# Side-chain edits to an antibody Fv against methylmalonyl-CoA epimerase

The target is a bacterial methylmalonyl-CoA epimerase: MIKIEHIGIAVKNLENSNQLFAKLFNQSPYKLEMVASEGVSTSFFQIGDNKIELLEATNEESPIYKFIEKKGEGIHHIAFDVKDIQQEMERLKNEGFILLNEIPKKGADNKLVCFLHPKTTNGVLIELCQEILEA

The starting Fv, numbered sequentially along each chain, is: VH: EVQLVQSGAEVKKPGSSVKVSCKASGGTFNDYAISWVRQAPGQGLEWMGVIILKFGETNYAQKFQGRVTITADESTSTAYMELSSLRSEDTAVYYCARSEDYAVYLDSWGQGTLVTVSS VL: NFMLTQPHSVSESPGKTVTISCTRSSGLIDGMPIQWYQQRPGSAPTTVIYENNKRPSGVPDRFSGSIDSSSNSASLTISGLKTEDEADYYCQSVDASSKVVVFGGGTKLTVL

Folding the sequences together gives this model.
Amino acid sequence: MIKIEHIGIAVKNLENSNQLFAKLFNQSPYKLEMVASEGVSTSFFQIGDNKIELLEATNEESPIYKFIEKKGEGIHHIAFDVKDIQQEMERLKNEGFILLNEIPKKGADNKLVCFLHPKTTNGVLIELCQEILEA
Amino acid sequence: EVQLVQSGAEVKKPGSSVKVSCKASGGTFNDYAISWVRQAPGQGLEWMGVIILKFGETNYAQKFQGRVTITADESTSTAYMELSSLRSEDTAVYYCARSEDYAVYLDSWGQGTLVTVSS
Amino acid sequence: NFMLTQPHSVSESPGKTVTISCTRSSGLIDGMPIQWYQQRPGSAPTTVIYENNKRPSGVPDRFSGSIDSSSNSASLTISGLKTEDEADYYCQSVDASSKVVVFGGGTKLTVL
């Protein structure tokens, strides 16, 4: 793992939370993405070399909706940048971590992503992410 | 640099449909979001909707919901906007515009397509 | 959804400075970034400012953008005004809840 890439925060309303966090950081979010296949809309704040992602559910099937229903708003996951996501997934599986997806999938911010089940990481949802290097 | 080239001007009768194309070159088409924005004569810019090509997802302005369909063909690097049940007030220049994300910053614009709806 | 309100027209002499305002009707101007587009007659819009205050390559530094949280507005400032700056200018943002792209009504800049 190279670095912490971002922290994802589950929020009920992206418009309201953008305004709240814009005051906190004294800056606007720089990007909005909608990934309807994941049921998520995401606002992005750049904080030094790291990002804060505010995550809003777009429907009741969203993992963000389910997270908020069970735990309320708050830190949803921590993401780590990796050099070779396939190799890291194999290494972590051999170390006894449980992968939530068998194959890396496309996520927000032009990343390939894989999640680790929180029961093997002290209740913290961990994301591995690798930047897609294309043209 | 991304370039967007649109299909030519069209004259349509009320009640018909129009389908405008927007061919992209430069960059990776599947990484784009393509918005459609129209401008009636002497009026301002009006956003119609967007397609997010990576995920094949669309979102439409409420005013056009049910009349507009935005699609894309990755093999030809072309996005399409179809507007049905045309009225005279649909007479406008129709632009396609590209963003790297959900339509936050429309960084490249097509040349525009004039659609005239008249009896 | 919110509205972005711009003056209908502004005018100023060559060499002077003009400021075009863009006021958000509900919610905070800081909630999403503001872009500014220039449109000359018969042409497609082009960007002069994105992400509140950034210029694309090729846009001169006499174009600047700013945010004023106290008036809930954005501003486009053009200094050293030139006759080729005569155009329509639009501010733009996004409603993060409805995902609707919002344009201001546009401002006609006349350079006399």

Nothing here is measured: all structures and effects on binding are model predictions.

## Candidate 1: VH Y102W

With Y102W in CDR-H3, the Fv is predicted to be a far poorer binder than the running best, here the starting design. VH Y102 lies against target L32 and M34 and makes a backbone-to-backbone hydrogen bond with L32. With tryptophan, the model cannot place the Fv reliably, perhaps because the larger ring does not fit.

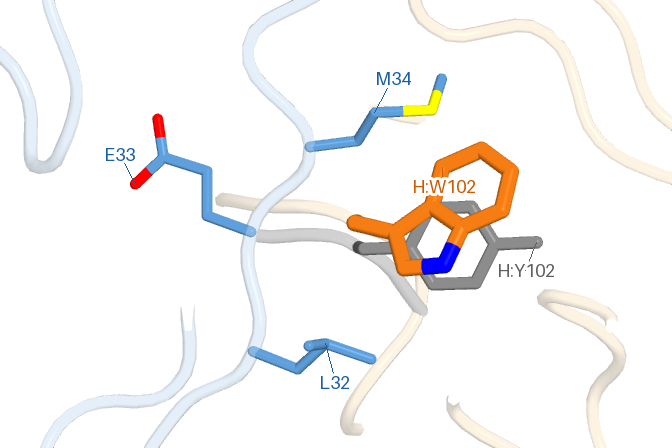
VH Y102W near target L32, E33 and M34, with the old side chain gray, the new one orange and target residues blue. Only one of the repeated predictions is pictured each time, with dashes for its possible hydrogen bonds; only those that persist from model to model count as bonds in the text.

## Candidate 2: VH E57L

Compared with the running best, the E57L variant's predicted binding is much worse. This CDR-H2 glutamate rests on target A36. Leucine removes its charge, but the resulting complex is too uncertain to explain the loss.

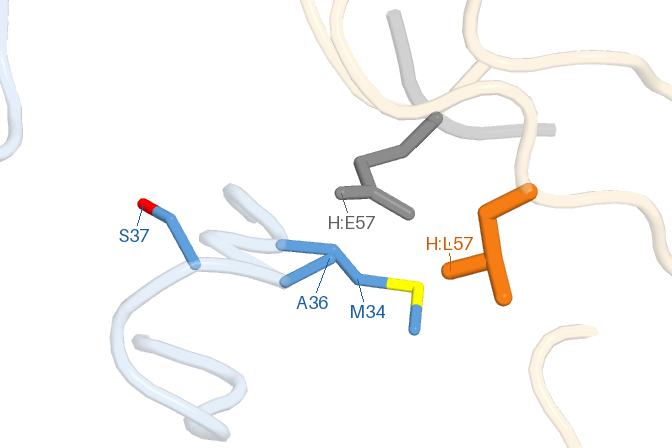
VH E57L beside target M34, A36 and S37.

## Candidate 3: VL A96R

The model returns severely impaired binding for A96R in CDR-L3. VL A96 sits against target L14 and has a backbone hydrogen bond to target E15. Arginine yields no dependable pose, plausibly because a long, charged side chain prevents such a close approach.

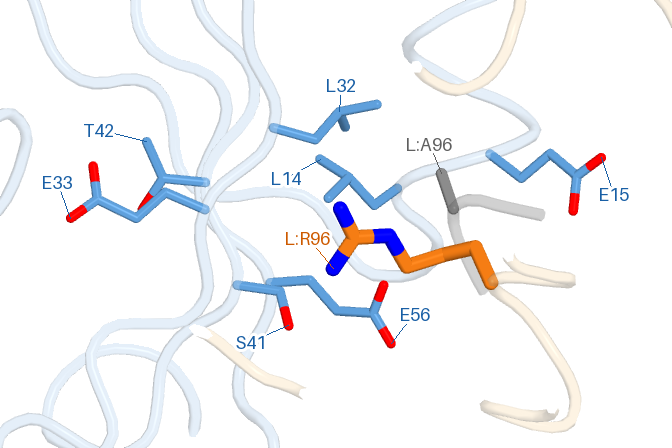
VL A96R among target L14, E15, L32, E33, S41, T42 and E56.

## Candidate 4: VL A96I

For A96I, computed binding strength shrinks sharply. Alanine's contacts with target L14 and E15 again give way to an uncertain complex. Isoleucine is uncharged, so bulk looks like the problem it shares with arginine.

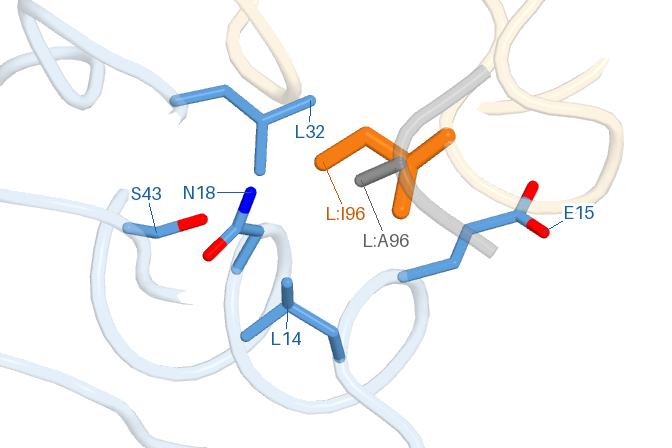
VL A96I with target L14, E15, N18, L32 and S43.

## Candidate 5: VH E57L and VL G31S

Together, VH E57L and VL G31S are expected to strengthen the complex, and both enter the running best. VH L57 contacts target M34, whereas the glutamate touched A36. In CDR-L1, VL S31 keeps glycine's backbone hydrogen bond to target N18, adds a hydrogen bond to E15 and leans on Q19. VL K99 also gains contact with target M34.

Since E57L alone fares badly, serine appears to make the difference in this background, possibly by anchoring its loop to the target helix. G31S is not tried alone, so whether the leucine helps remains open.

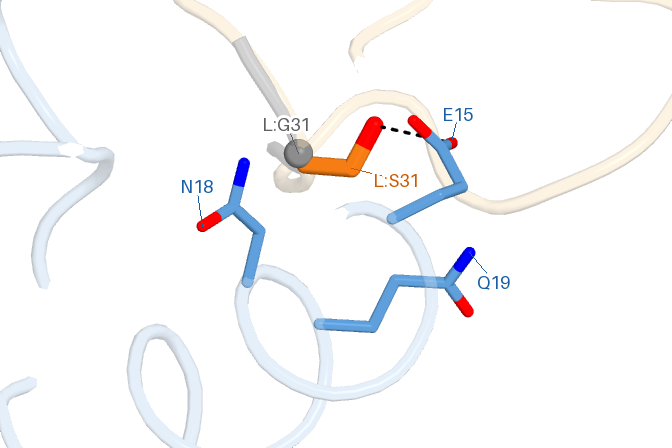
VL G31S next to target E15, N18 and Q19.

## Candidate 6: VH Y102I

Y102I gives a far poorer predicted binder than the running best. Isoleucine still touches target L32 and M34, but the backbone hydrogen bond to L32 disappears. Elsewhere, VH K54 and L57 gain packing on target K106 and A36 respectively, while VL P33 leaves target Y30 and VL K99 loses its salt bridge to target E56. Together with the tryptophan result, this suggests that tyrosine's shape seats the loop in a way hydrophobicity alone cannot.

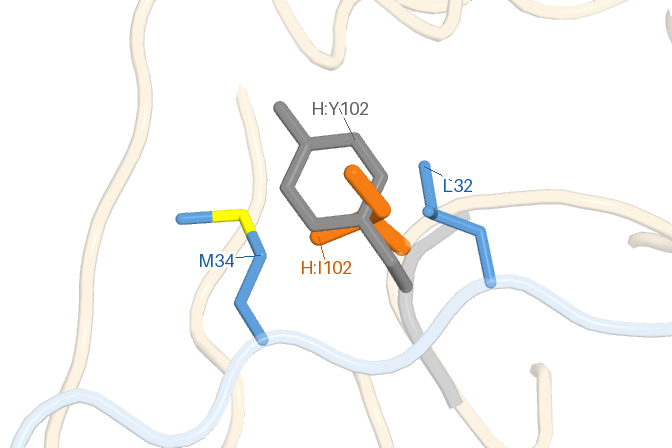
VH Y102I against target L32 and M34.

## Candidate 7: VL P33R

Set against the running best, P33R in CDR-L1 is predicted to bind much worse. VL P33 lies on target Y30, a common pairing of proline with an aromatic ring. The arginine variant cannot be positioned with confidence; added bulk or lost loop rigidity could be responsible.

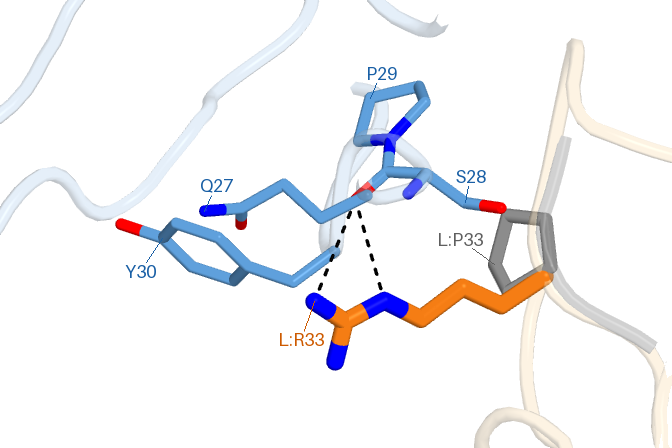
VL P33R alongside target Q27, S28, P29 and Y30.

## Candidate 8: VH F55D

The model reports essentially unaltered binding for F55D in CDR-H2, and the running best keeps phenylalanine. The ring covers target V35 and A36, while aspartate reaches only A36. That such different side chains perform alike suggests the aromatic packing contributes little.

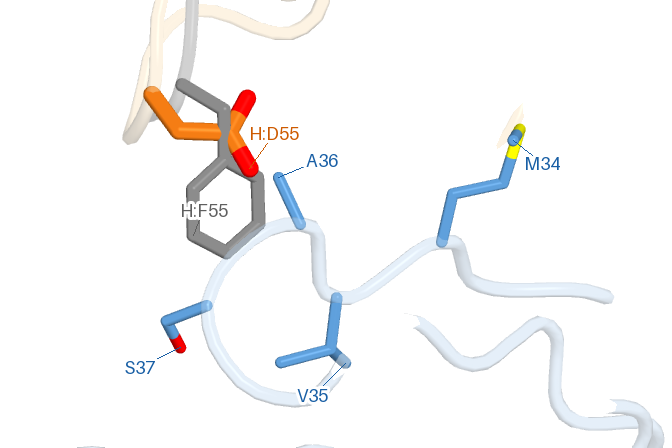
VH F55D near target M34, V35, A36 and S37.

## Candidate 9: VH K54R

With K54R in CDR-H2, predicted binding strength grows, and the edit is carried forward. Before the edit, lysine only grazes target K106 and G107. Arginine hydrogen-bonds to the backbone of both and lies along K106. Meanwhile, VH D31 gains a salt bridge to target K106, and VH F55 reaches target S37.

Arginine's guanidinium group can donate hydrogen bonds in several directions, which suits backbone carbonyls. These gains apparently outweigh having its positive charge near the target lysine.

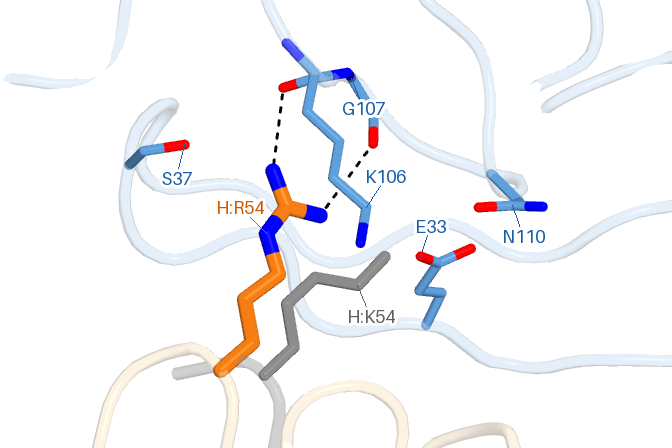
VH K54R with target E33, S37, K106, G107 and N110.

## Candidate 10: VH R54Y and VL S31T

The combination of VH R54Y and VL S31T is expected to weaken the complex greatly. Tyrosine stays against target K106 but lacks arginine's hydrogen bonds to the K106 and G107 backbone. Threonine retains the backbone bond to target N18 and touches E15 and Q19, but the hydrogen bond to E15 is gone. VL A96 also loses its packing on target E15.

Both edits give up hydrogen bonds, a plausible cause, although their effects cannot be separated.

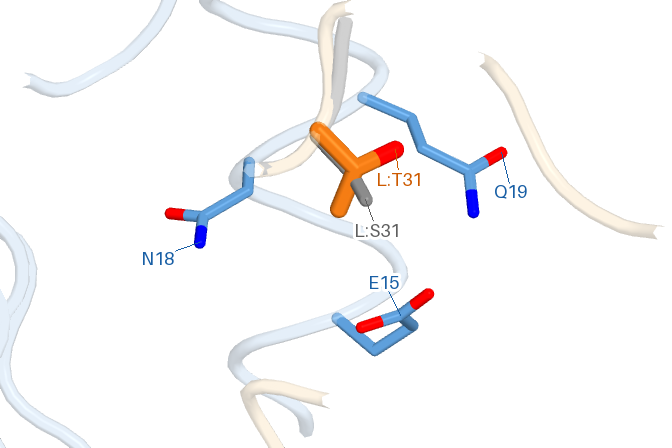
VL S31T beside target E15, N18 and Q19.

## Candidate 11: VL G27L

With G27L in CDR-L1, the Fv is modelled as a much poorer binder than the running best. Glycine merely brushes target Q19, yet leucine leaves the binding geometry unresolved. So slight a contact does not explain the drop; the loop may need glycine's flexibility or small size.

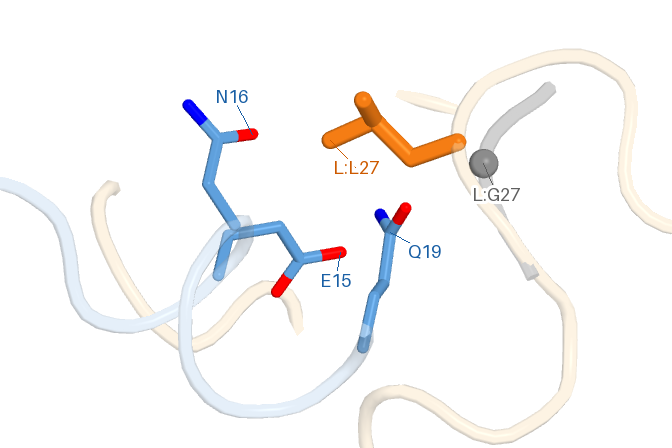
VL G27L near target E15, N16 and Q19.

## Candidate 12: VL A96N

The model judges A96N to bind far worse than the running best. Alanine now nestles against both target L14 and E15, keeping its backbone hydrogen bond, whereas asparagine gives no trustworthy complex. Charged, hydrophobic and neutral polar replacements all fare badly, which points to a size limit.

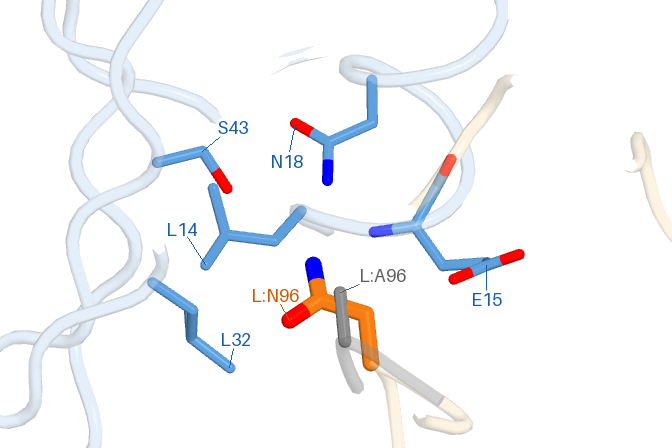
VL A96N, laid onto the earlier design's pose, with target L14, E15, N18, L32 and S43.

## Candidate 13: VL D30L

The prediction for D30L in CDR-L1 is improved binding, so it joins the running best. Leucine preserves the backbone hydrogen bond to target S28 and adds packing against Q27. VL L28 picks up target K23 and VL S31 packs against target N18, although VL P33 loses target Y30.

A backbone bond does not require aspartate's carboxylate. Leucine probably suits the aliphatic part of the target glutamine and avoids the cost of stripping water from a charge.

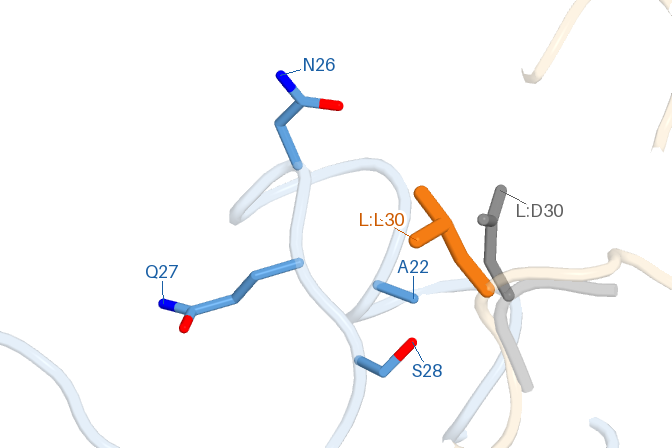
VL D30L among target A22, N26, Q27 and S28.

## Candidate 14: VL K99I

For K99I in CDR-L3, modelled binding strength falls steeply. VL K99 lies across target L32 and M34 and forms a salt bridge with target E56. The isoleucine variant has no reliable pose to inspect, but a shorter, uncharged side chain cannot make that bridge, a likely reason for the loss.

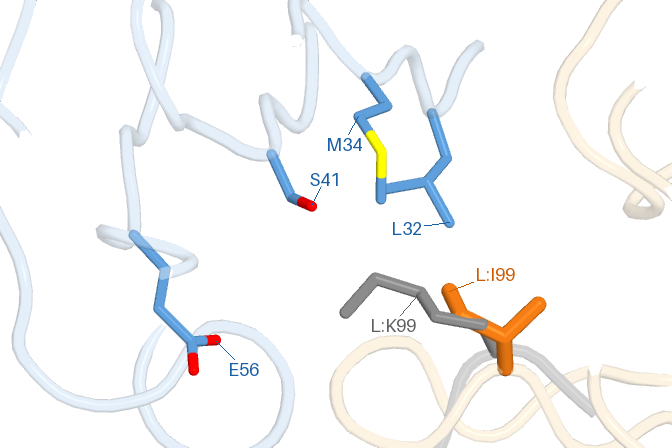
VL K99I with target L32, M34, S41 and E56.

## The overall best: VH K54R and E57L, VL D30L and G31S

Candidate 13 carries these four edits and is predicted to bind far better than the start, with a confidently modelled interface.

Its sequence is: VH: EVQLVQSGAEVKKPGSSVKVSCKASGGTFNDYAISWVRQAPGQGLEWMGVIILRFGLTNYAQKFQGRVTITADESTSTAYMELSSLRSEDTAVYYCARSEDYAVYLDSWGQGTLVTVSS VL: NFMLTQPHSVSESPGKTVTISCTRSSGLILSMPIQWYQQRPGSAPTTVIYENNKRPSGVPDRFSGSIDSSSNSASLTISGLKTEDEADYYCQSVDASSKVVVFGGGTKLTVL

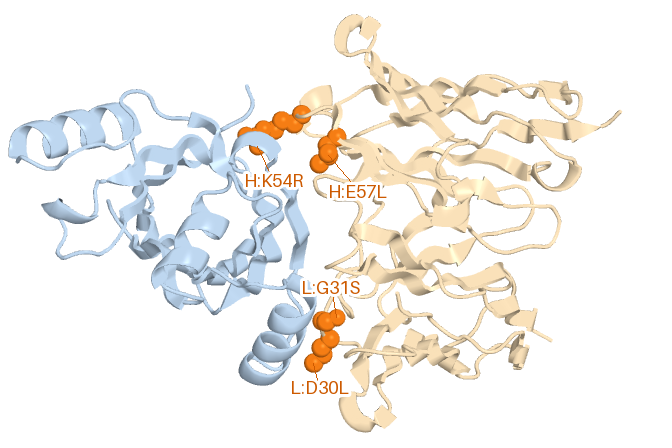
The whole final complex, with the target pale blue, the binder pale orange and side chains that differ from the start as orange spheres.

## What this target wants from a binder

At the hydrophobic strand bearing target L32 and M34, the predictions favor tyrosine at VH 102, which combines packing with backbone pairing, and lysine at VL 99, which also reaches target E56. VH L57 joins this patch, but is supported only alongside VL S31.

Around the target helix from L14 to Q19, they favor small residues: alanine at VL 96, glycine at VL 27 and a hydrogen-bonding serine at VL 31. Larger side chains pay off at VL 30, where leucine meets target Q27, and at VH 54, where arginine bonds to the backbone of target K106 and G107. VH 55 appears more tolerant, accepting aspartate as well as phenylalanine.

The predictions argue against enlarging VL A96 or G27, putting arginine in place of VL P33, swapping VH Y102 for tryptophan or isoleucine, and trading hydrogen bonds or the VL K99 salt bridge for packing alone.